Tuning an antibody Fv against DsrE

DsrE is a bacterial sulfur reduction protein, and the chain used here may be one domain of it. The binding site spans neighbouring strands, their loops and nearby helices, mixing lysines and asparagines with nonpolar side chains.

Target sequence: MDKTLAFIITKDKHINYIVGLVSAAAKKNYDIKIFIMDRGVFLTENDKFISIIKKNNIGNVSVCEYSCNVNGVSSRTKEFNYASQFENAKMINKLKKHDRIVLF

Starting Fv: VH: EVQLLESGGGLVQPGGSLRLSCAASGFTFRTFDMSWVRQAPGKGLEWVSTINDNGNKTYDAESVKGRFTISRDNSKNTLYLQMNSLRAEDTAVYYCAKHGTGWFVSSEEENVPPWGQGTLVTVSS VL: QSALTQPRSVSGSPGQSVTISCTGTRSDIEELEDVSWYQQHPGKAPKVIIYDDSERPSGVPDRFSGSKSGNTASLTISGLQAEDEADYYCSADFDKKMLFGGGTKVTVL

Folding the sequences together gives this model.
Amino acid sequence: MDKTLAFIITKDKHINYIVGLVSAAAKKNYDIKIFIMDRGVFLTENDKFISIIKKNNIGNVSVCEYSCNVNGVSSRTKEFNYASQFENAKMINKLKKHDRIVLF
Amino acid sequence: EVQLLESGGGLVQPGGSLRLSCAASGFTFRTFDMSWVRQAPGKGLEWVSTINDNGNKTYDAESVKGRFTISRDNSKNTLYLQMNSLRAEDTAVYYCAKHGTGWFVSSEEENVPPWGQGTLVTVSS
Amino acid sequence: QSALTQPRSVSGSPGQSVTISCTGTRSDIEELEDVSWYQQHPGKAPKVIIYDDSERPSGVPDRFSGSKSGNTASLTISGLQAEDEADYYCSADFDKKMLFGGGTKVTVL
């Protein structure tokens, strides 16, 4: 049974730990979903993070557009999905009992 | 508008090979798992293979395991099916399909799982 | 055979309602997930009419409704019309496999 690891990133602290854990999960072939909000949006400007997303072809990276505006993050990366608060409310409901959330 | 456009079907001899393609547009392709589904003449729908969003996990029906290989190129919004060692029972219309709903969609229209017109594969001597 | 069981056929007169059931046949299917319903007219490709258990795509009449409880899903066609005569298939996700029902022929009397 394959497992999804959903990363919810709300803070800009510990960026190296976040990048390391995402990279390790990708090497173990987890299904990776990443949601970035609040001060976590500064991670979208981190070259190490962008590189790991590209290298591992991680397509499900969603960035809260409101959080970007509040924190003055104006850059956009084509690999990320910048969403209004219009996101499908079913994200949490898609997680199955064997899936896990990692919160930063 | 979400669109899926299958191609690459044709007539092939038993034991032959074909490669199917599916061009996707109107949704963020890289965020969805994708599947191939087939329908033999006069029969129901049959799942063939699934590939996850980043392409690192694949799932095959027992009837095609070891013979068919699903793949994707997210930079080209394209899904593929490499079919080897074809048999008469593989004769069908092959459809490309989104598998399930998206985790992070920009609109509800992206969650609609449309079907293309399909591409016919005929395996016959 | 099919991992999902559907009745082979149902029929109704114009204006009536018909319901098609879709039930998991394997004991390891405790709950259906991501249920979709497809309508297929003769010679045509299937068309999605319900997805994500109960969601209706734009352009599909609201007389089509889907529901799900446990290992059973249902498609209800209210106000049956002649153009509803078609084959109907259900599908569900199970460990990234698309399970399909065997199809139900709807006949409008």
């Amino acid at each position: 049974m394959d497992k999804t690891l959903a990363f919810i990133i709300t803070k800009d602290k510990h960026i190296n730990y976040i990048v390391g854990l995402v990279s390790a999960a990708a090497k173990k072939n987890y299904d990776i979903k990443i949601f970035i909000m609040d001060r976590g949006v500064f991670l979208t400007e981190n070259d190490k993070f962008i590189s790991i997303i590209k290298k591992n072809n991680i397509g499900n990276v969603s960035v809260c557009e409101y959080s970007c505006n509040v924190n003055g993050v104006s850059s956009r990366t084509k690999e990320f999905n910048y969403a209004s608060q219009f996101e499908n409310a079913k994200m949490i409901n898609k997680l199955k009992k064997h899936d896990r959330i990692v919160l930063f | 508008e979400v669109q899926l456009l299958e191609s690459g079907g044709g007539l092939v001899q038993p034991g032959g090979s074909l490669r199917l393609s599916c061009a996707a547009s109107g949704f963020t392709f890289r965020t969805f798992d994708m599947s191939w589904v087939r329908q033999a003449p006069g029969k129901g729908l049959e799942w063939v293979s699934t590939i996850n969003d980043n392409g690192n996990k694949t799932y095959d029906a027992e009837s095609v395991k070891g013979r068919f290989t699903i793949s994707r190129d997210n930079s080209k919004n394209t899904l593929y099916l490499q079919m080897n060692s074809l048999r008469a029972e593989d004769t069908a219309v092959y459809y490309c399909a989104k598998h399930g709903t998206g985790w992070f969609v920009s609109s509800e229209e992206e969650n609609v799982p449309p079907w293309g017109q399909g591409t016919l594969v005929t395996v016959s001597s | 055979q099919s991992a999902l069981t559907q009745p082979r056929s149902v029929s109704g007169s114009p204006g009536q309602s018909v319901t098609i059931s879709c039930t998991g046949t394997r004991s390891d299917i405790e709950e259906l997930e991501d249920v979709s319903w497809y309508q297929q007219h003769p010679g045509k490709a299937p068309k999605v009419i319900i997805y994500d258990d109960s969601e209706r795509p734009s352009g599909v009449p609201d007389r089509f409704s889907g529901s799900k409880s446990g290992n059973t899903a249902s498609l209800t066609i209210s106000g049956l019309q002649a153009e509803d005569e078609a084959d109907y298939y259900c599908s569900a996700d199970f460990d990234k496999k698309m399970l399909f029902g065997g199809g139900t022929k709807v006949t409008v009397l």

Residues prefixed H: or L: belong to the binder's heavy or light chain, and unprefixed residues to the target. Numbering is sequential along each chain, not by an antibody scheme. All structures and effects here are computed predictions, with no assay behind them.

At the start, CDR-H1 grips the region around Asn60, CDR-H2 makes largely polar contacts near Asp31, and CDR-H3 lays aromatic rings against Lys33 and Met91. The light chain forms salt bridges with Lys96. Each mutant is built on, and compared with, the current lead, initially this Fv.

H:p.Asp53Ser is predicted to be neutral. The CDR-H2 aspartate bridges to Lys33 but sits near the like charge of Asp31. Serine gives up both interactions, which may cancel, and keeps the hydrogen bond to Asn60. The lead is unchanged.

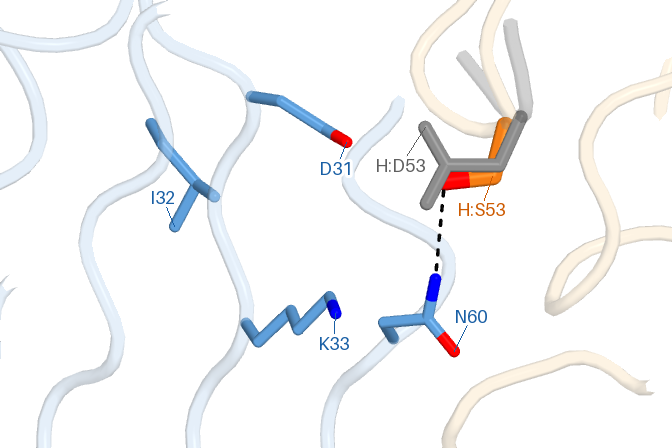
H:p.Asp53Ser near Asp31, Lys33 and Asn60, with the old side chain gray, the new one orange and target residues blue. The close-ups each come from a single predicted structure, whose polar contacts are dashed; some don't hold up in repeat predictions, and the text doesn't count them.

With H:p.Lys57Thr and L:p.Glu33Asp, predicted affinity is lower. H:Lys57 pairs with Asp2 and packs on Asn29, while L:Glu33 pairs with Lys96. Both replacements are shorter and may not reach, but the mutant has no reliable pose in which to check.

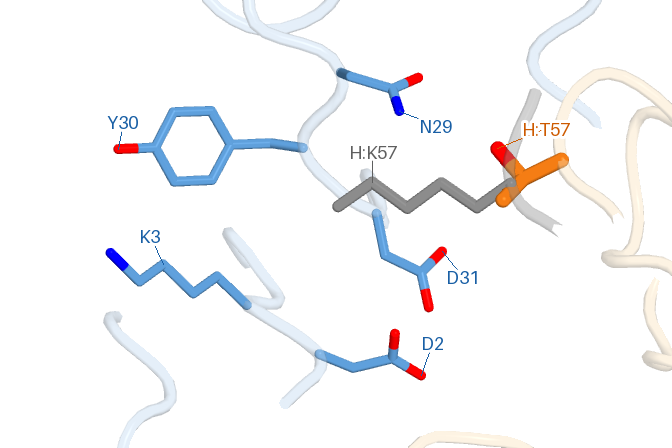
H:p.Lys57Thr near Asp2 and Asn29.

H:p.Asn54Gly with H:p.Asn56Gln leaves predicted affinity about the same. Glycine only grazes Asn57, which the asparagine packed against and bonded to. Glutamine trades a hydrogen bond to Asn29 for one to the backbone of the target's Asn56. Neither original contact seems essential, and the lead stays.

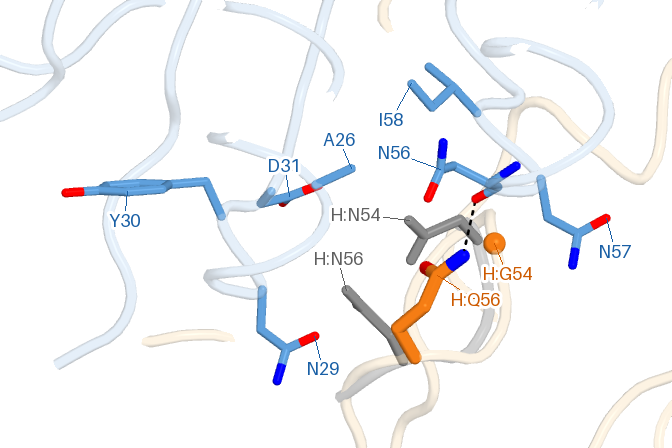
H:p.Asn54Gly and H:p.Asn56Gln near Asn29, Asn56 and Asn57.

The mutant carrying H:p.Thr31Asn and L:p.Asp95Lys is predicted to bind much more weakly. H:Thr31 rests on Asn60 and bonds to it through its backbone, whereas L:Asp95 hardly reaches Met1. Reversing a charge near the lysine-rich surface could be costly, but no dependable pose emerges and the two effects cannot be separated.

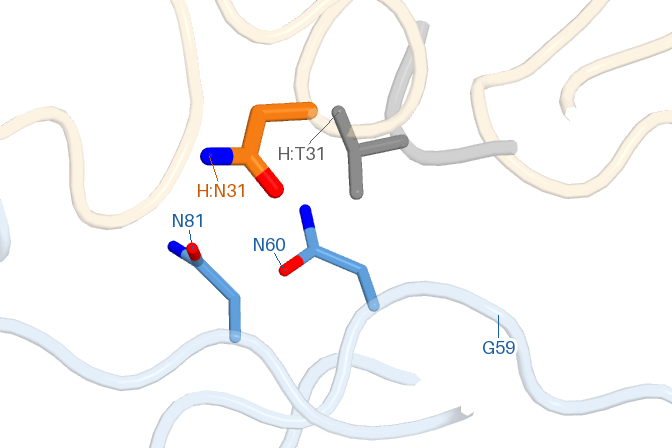
H:p.Thr31Asn near Asn60 and Asn81.

H:p.Arg30Leu plus H:p.Phe104Tyr is predicted to be strongly deleterious. The arginine hydrogen-bonds to Asn81 and the Lys78 backbone, which a leucine side chain cannot do. Tyrosine adds a hydroxyl to a ring packed against Ile34, Phe35 and Met91. Either could explain why the model cannot place this mutant with confidence.

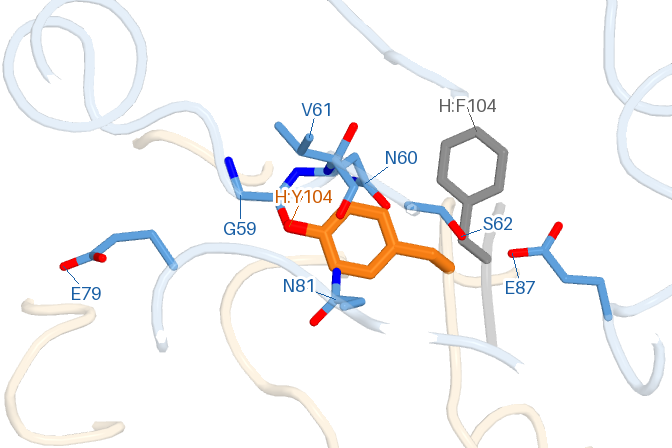
H:p.Phe104Tyr, overlaid on the lead's pose, near Asn60, Ser62 and Asn81.

Predicted affinity is lower for H:p.Thr101Ile with H:p.Ser106Thr, both in CDR-H3. H:Thr101 bonds to Lys94 through both backbone and side chain, while H:Ser106 has no consistent contact. Losing the threonine hydroxyl is a plausible cause, although the pose is uncertain.

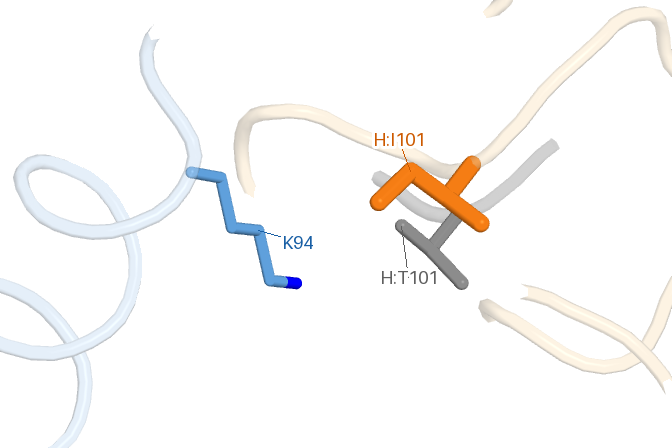
H:p.Thr101Ile beside Lys94.

H:p.Thr31Gln with H:p.Asn54Met is predicted to bind much more tightly. Glutamine keeps the same contacts with Asn60. Methionine gives up the backbone hydrogen bond to Asn57 but extends the packing to Asp31, Ile32 and Ile58. Reaching these isoleucines may explain the gain, though the pair does not isolate it. This mutant becomes the current lead.

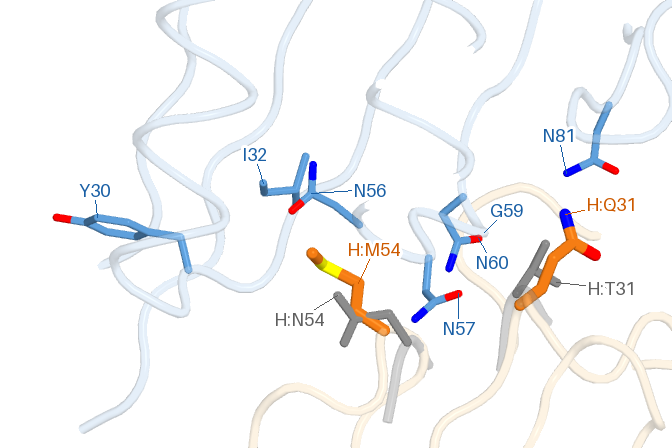
H:p.Thr31Gln and H:p.Asn54Met near Ile32, Asn57 and Asn60.

For H:p.Arg30Ser with H:p.Met54Tyr, predicted affinity is far lower. Serine is probably too short to reproduce the arginine's bonds, and a rigid ring may not fit where methionine lies. No trustworthy pose distinguishes these explanations.

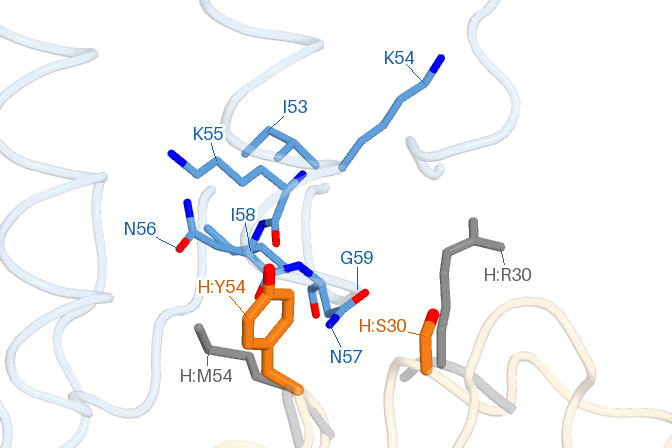
H:p.Arg30Ser and H:p.Met54Tyr, overlaid on the lead's pose, near Asn57, Ile58 and Gly59.

H:p.Met54Leu alone is predicted to be strongly deleterious. Leucine is also nonpolar, yet the complex no longer has a well-defined pose. The patch at Ile32 and Ile58 therefore seems to select for shape, favouring methionine's long, flexible, unbranched chain.

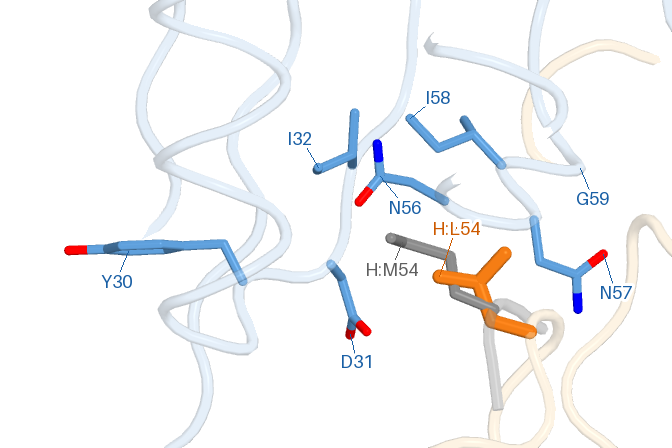
H:p.Met54Leu near Ile32, Asn57 and Ile58.

H:p.Gln31Ile makes little difference to predicted affinity. Isoleucine still packs on Asn60 and keeps the hydrogen bond, which comes from the backbone and so needs no polar side chain. The lead retains glutamine.

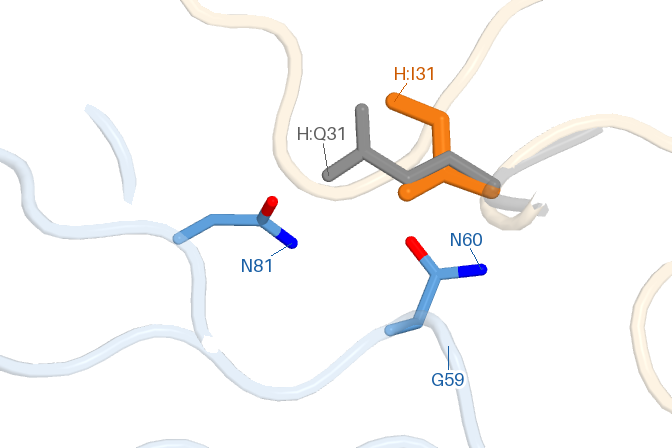
H:p.Gln31Ile near Asn60 and Asn81.

Combining H:p.Asp53Glu and H:p.Asn56Asp gives much lower predicted affinity. In the lead, H:Asp53 lies near Asp31 and H:Asn56 bonds to the Tyr30 backbone. A longer acid and an added negative charge may be repelled here, and aspartate cannot donate a side-chain hydrogen bond. With no secure pose, this remains inference.

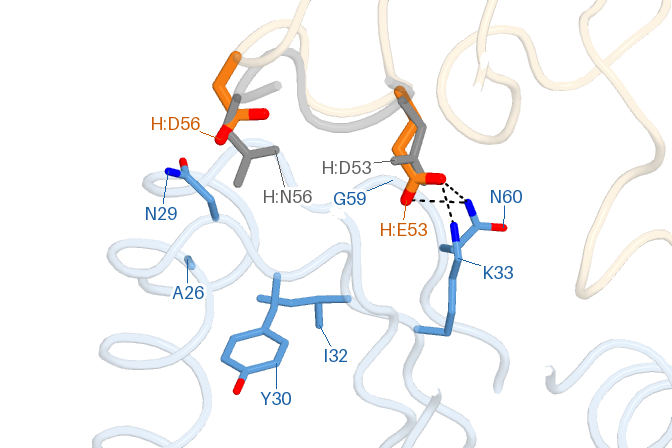
H:p.Asp53Glu and H:p.Asn56Asp near Tyr30, Lys33 and Asn60.

H:p.Arg30Gly with H:p.Met54Glu is predicted to bind far more weakly. Glycine removes the side chain that lies along Gly59 and Glu79, and glutamate would bring a charge against the isoleucines and Asp31. Either may be responsible, and the binding mode is unresolved.

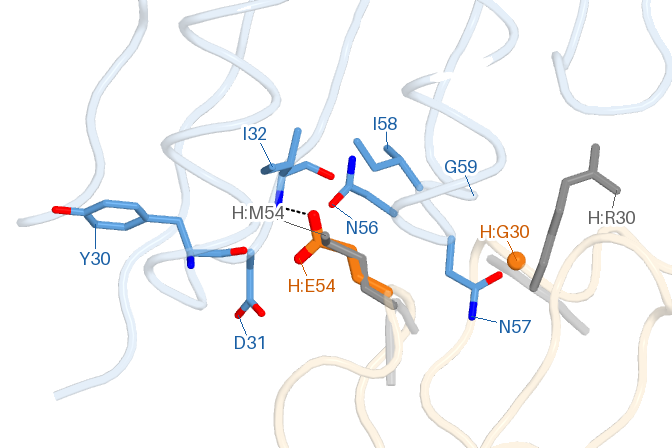
H:p.Arg30Gly and H:p.Met54Glu near Asp31, Ile32 and Ile58.

H:p.Lys57Leu is predicted to be beneficial. The salt bridge to Asp2 disappears, but leucine packs on both Asp2 and Asn29, and H:Arg30 gains a bond to the Gly59 backbone. Water competes for an exposed ion pair, so packing may be worth more here. This mutant is the new lead.

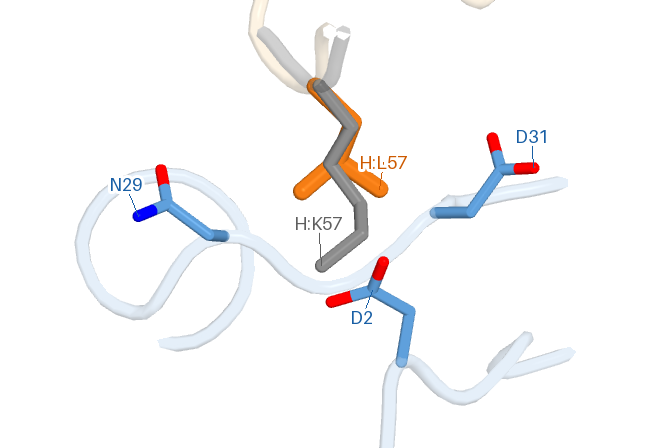
H:p.Lys57Leu near Asp2, Asn29 and Asp31.

Predicted affinity is much lower with H:p.Gln31Ile and H:p.Met54Asn. Isoleucine keeps the Asn60 contacts, but asparagine engages only Asn57, leaving Ile32 and Ile58. The pose shifts, and H:Phe104 loses Ile34 and Asn60. Because H:p.Gln31Ile was neutral in an earlier lead, losing methionine is the likelier cause.

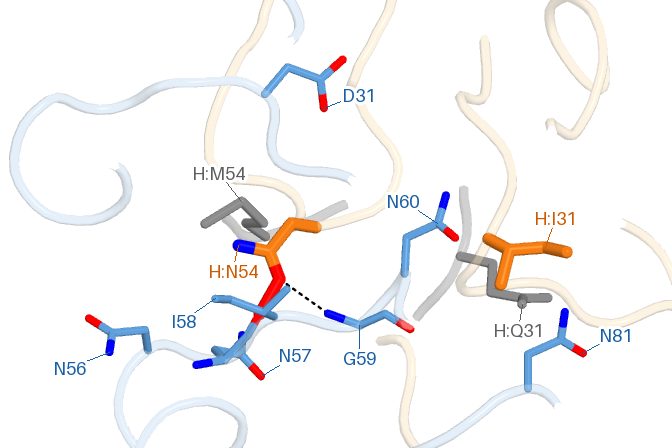
H:p.Gln31Ile and H:p.Met54Asn near Asn57, Ile58 and Asn60.

H:p.Met54Ile together with L:p.Asp95Met is predicted to be highly deleterious, and yields no convincing pose. Branched isoleucine may fit the methionine's patch as poorly as leucine seems to. However, L:Asp95 packs on Met1 in this lead, so its replacement may also contribute.

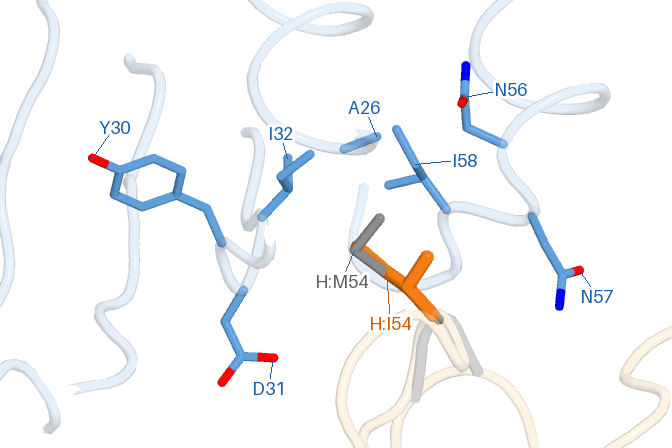
H:p.Met54Ile near Ile32, Asn57 and Ile58.

H:p.Phe104Ile is predicted to be neutral. The smaller side chain leaves Ile34 and Phe35, keeps Asn60, Ser62 and Met91, and picks up Asn81. An aromatic ring thus appears dispensable, but the lead does not change.

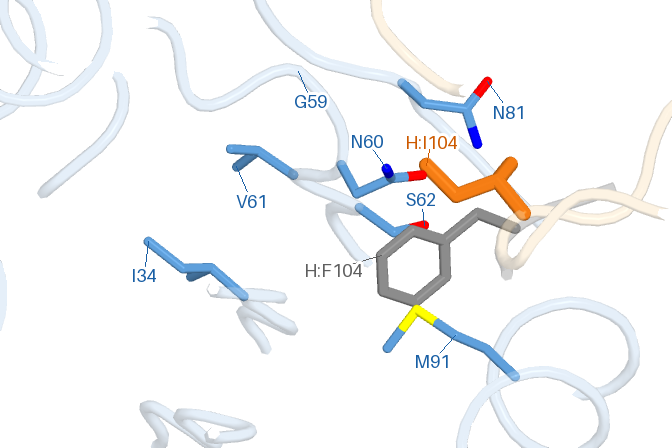
H:p.Phe104Ile near Ile34, Asn60, Asn81 and Met91.

The mutant with H:p.Asp53Ser and H:p.Phe104Ile is predicted to bind more tightly. Serine keeps the Asn60 bond while shedding the charge interactions with Asp31 and Lys33, and isoleucine packs on Asn60, Asn81 and Met91. H:Asn56 gains a bond to the Ala26 backbone and H:Leu57 reaches Lys3, though H:Met54 leaves Asn57. Each substitution was neutral alone, the serine in the starting Fv, so the gain may reflect a joint resettling of the loops. Both are kept.

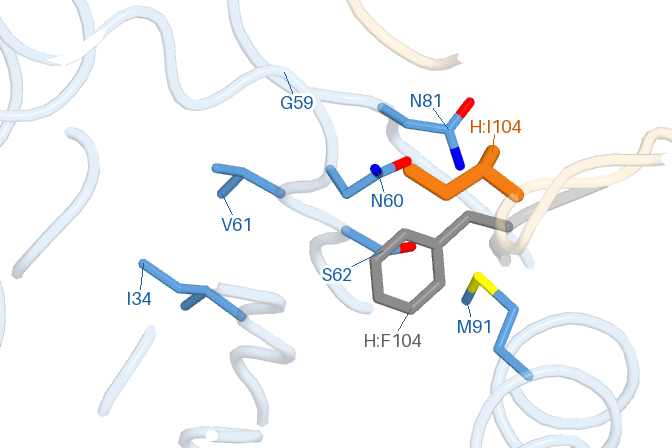
H:p.Phe104Ile near Asn60, Asn81 and Met91.

This mutant is the best overall, with a confidently modelled interface and much higher predicted affinity than the start. It carries H:p.Thr31Gln, H:p.Asp53Ser, H:p.Asn54Met, H:p.Lys57Leu and H:p.Phe104Ile.

Final Fv: VH: EVQLLESGGGLVQPGGSLRLSCAASGFTFRQFDMSWVRQAPGKGLEWVSTINSMGNLTYDAESVKGRFTISRDNSKNTLYLQMNSLRAEDTAVYYCAKHGTGWIVSSEEENVPPWGQGTLVTVSS VL: QSALTQPRSVSGSPGQSVTISCTGTRSDIEELEDVSWYQQHPGKAPKVIIYDDSERPSGVPDRFSGSKSGNTASLTISGLQAEDEADYYCSADFDKKMLFGGGTKVTVL

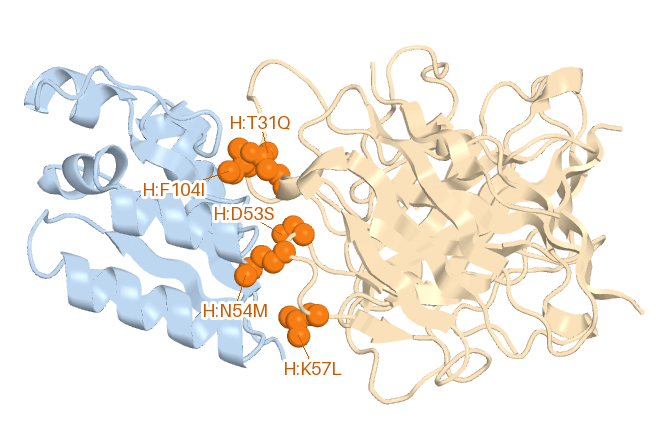
The final complex, with the target pale blue, the binder pale orange and side chains that differ from the start as orange spheres.

Against DsrE, the predictions most clearly favour methionine at H:54, reaching Ile32 and Ile58. They also favour leucine at H:57 beside Asn29, and serine at H:53, bonded to Asn60, when paired with isoleucine at H:104. That isoleucine and H:Trp103, which was never varied, supply nonpolar packing on Met91. H:31 bonds to Asn60 through its backbone and accepts glutamine or isoleucine.

The predictions also support keeping the long donor H:Arg30 by the Lys78 backbone, a neutral amide at H:56, the hydroxyl of H:Thr101 and the L:Glu33 salt bridge to Lys96, although these were changed only in pairs. They disfavour leucine at H:54 and, on evidence from paired substitutions, other replacements for that methionine, added negative charge near Asp31 and changes to L:Asp95.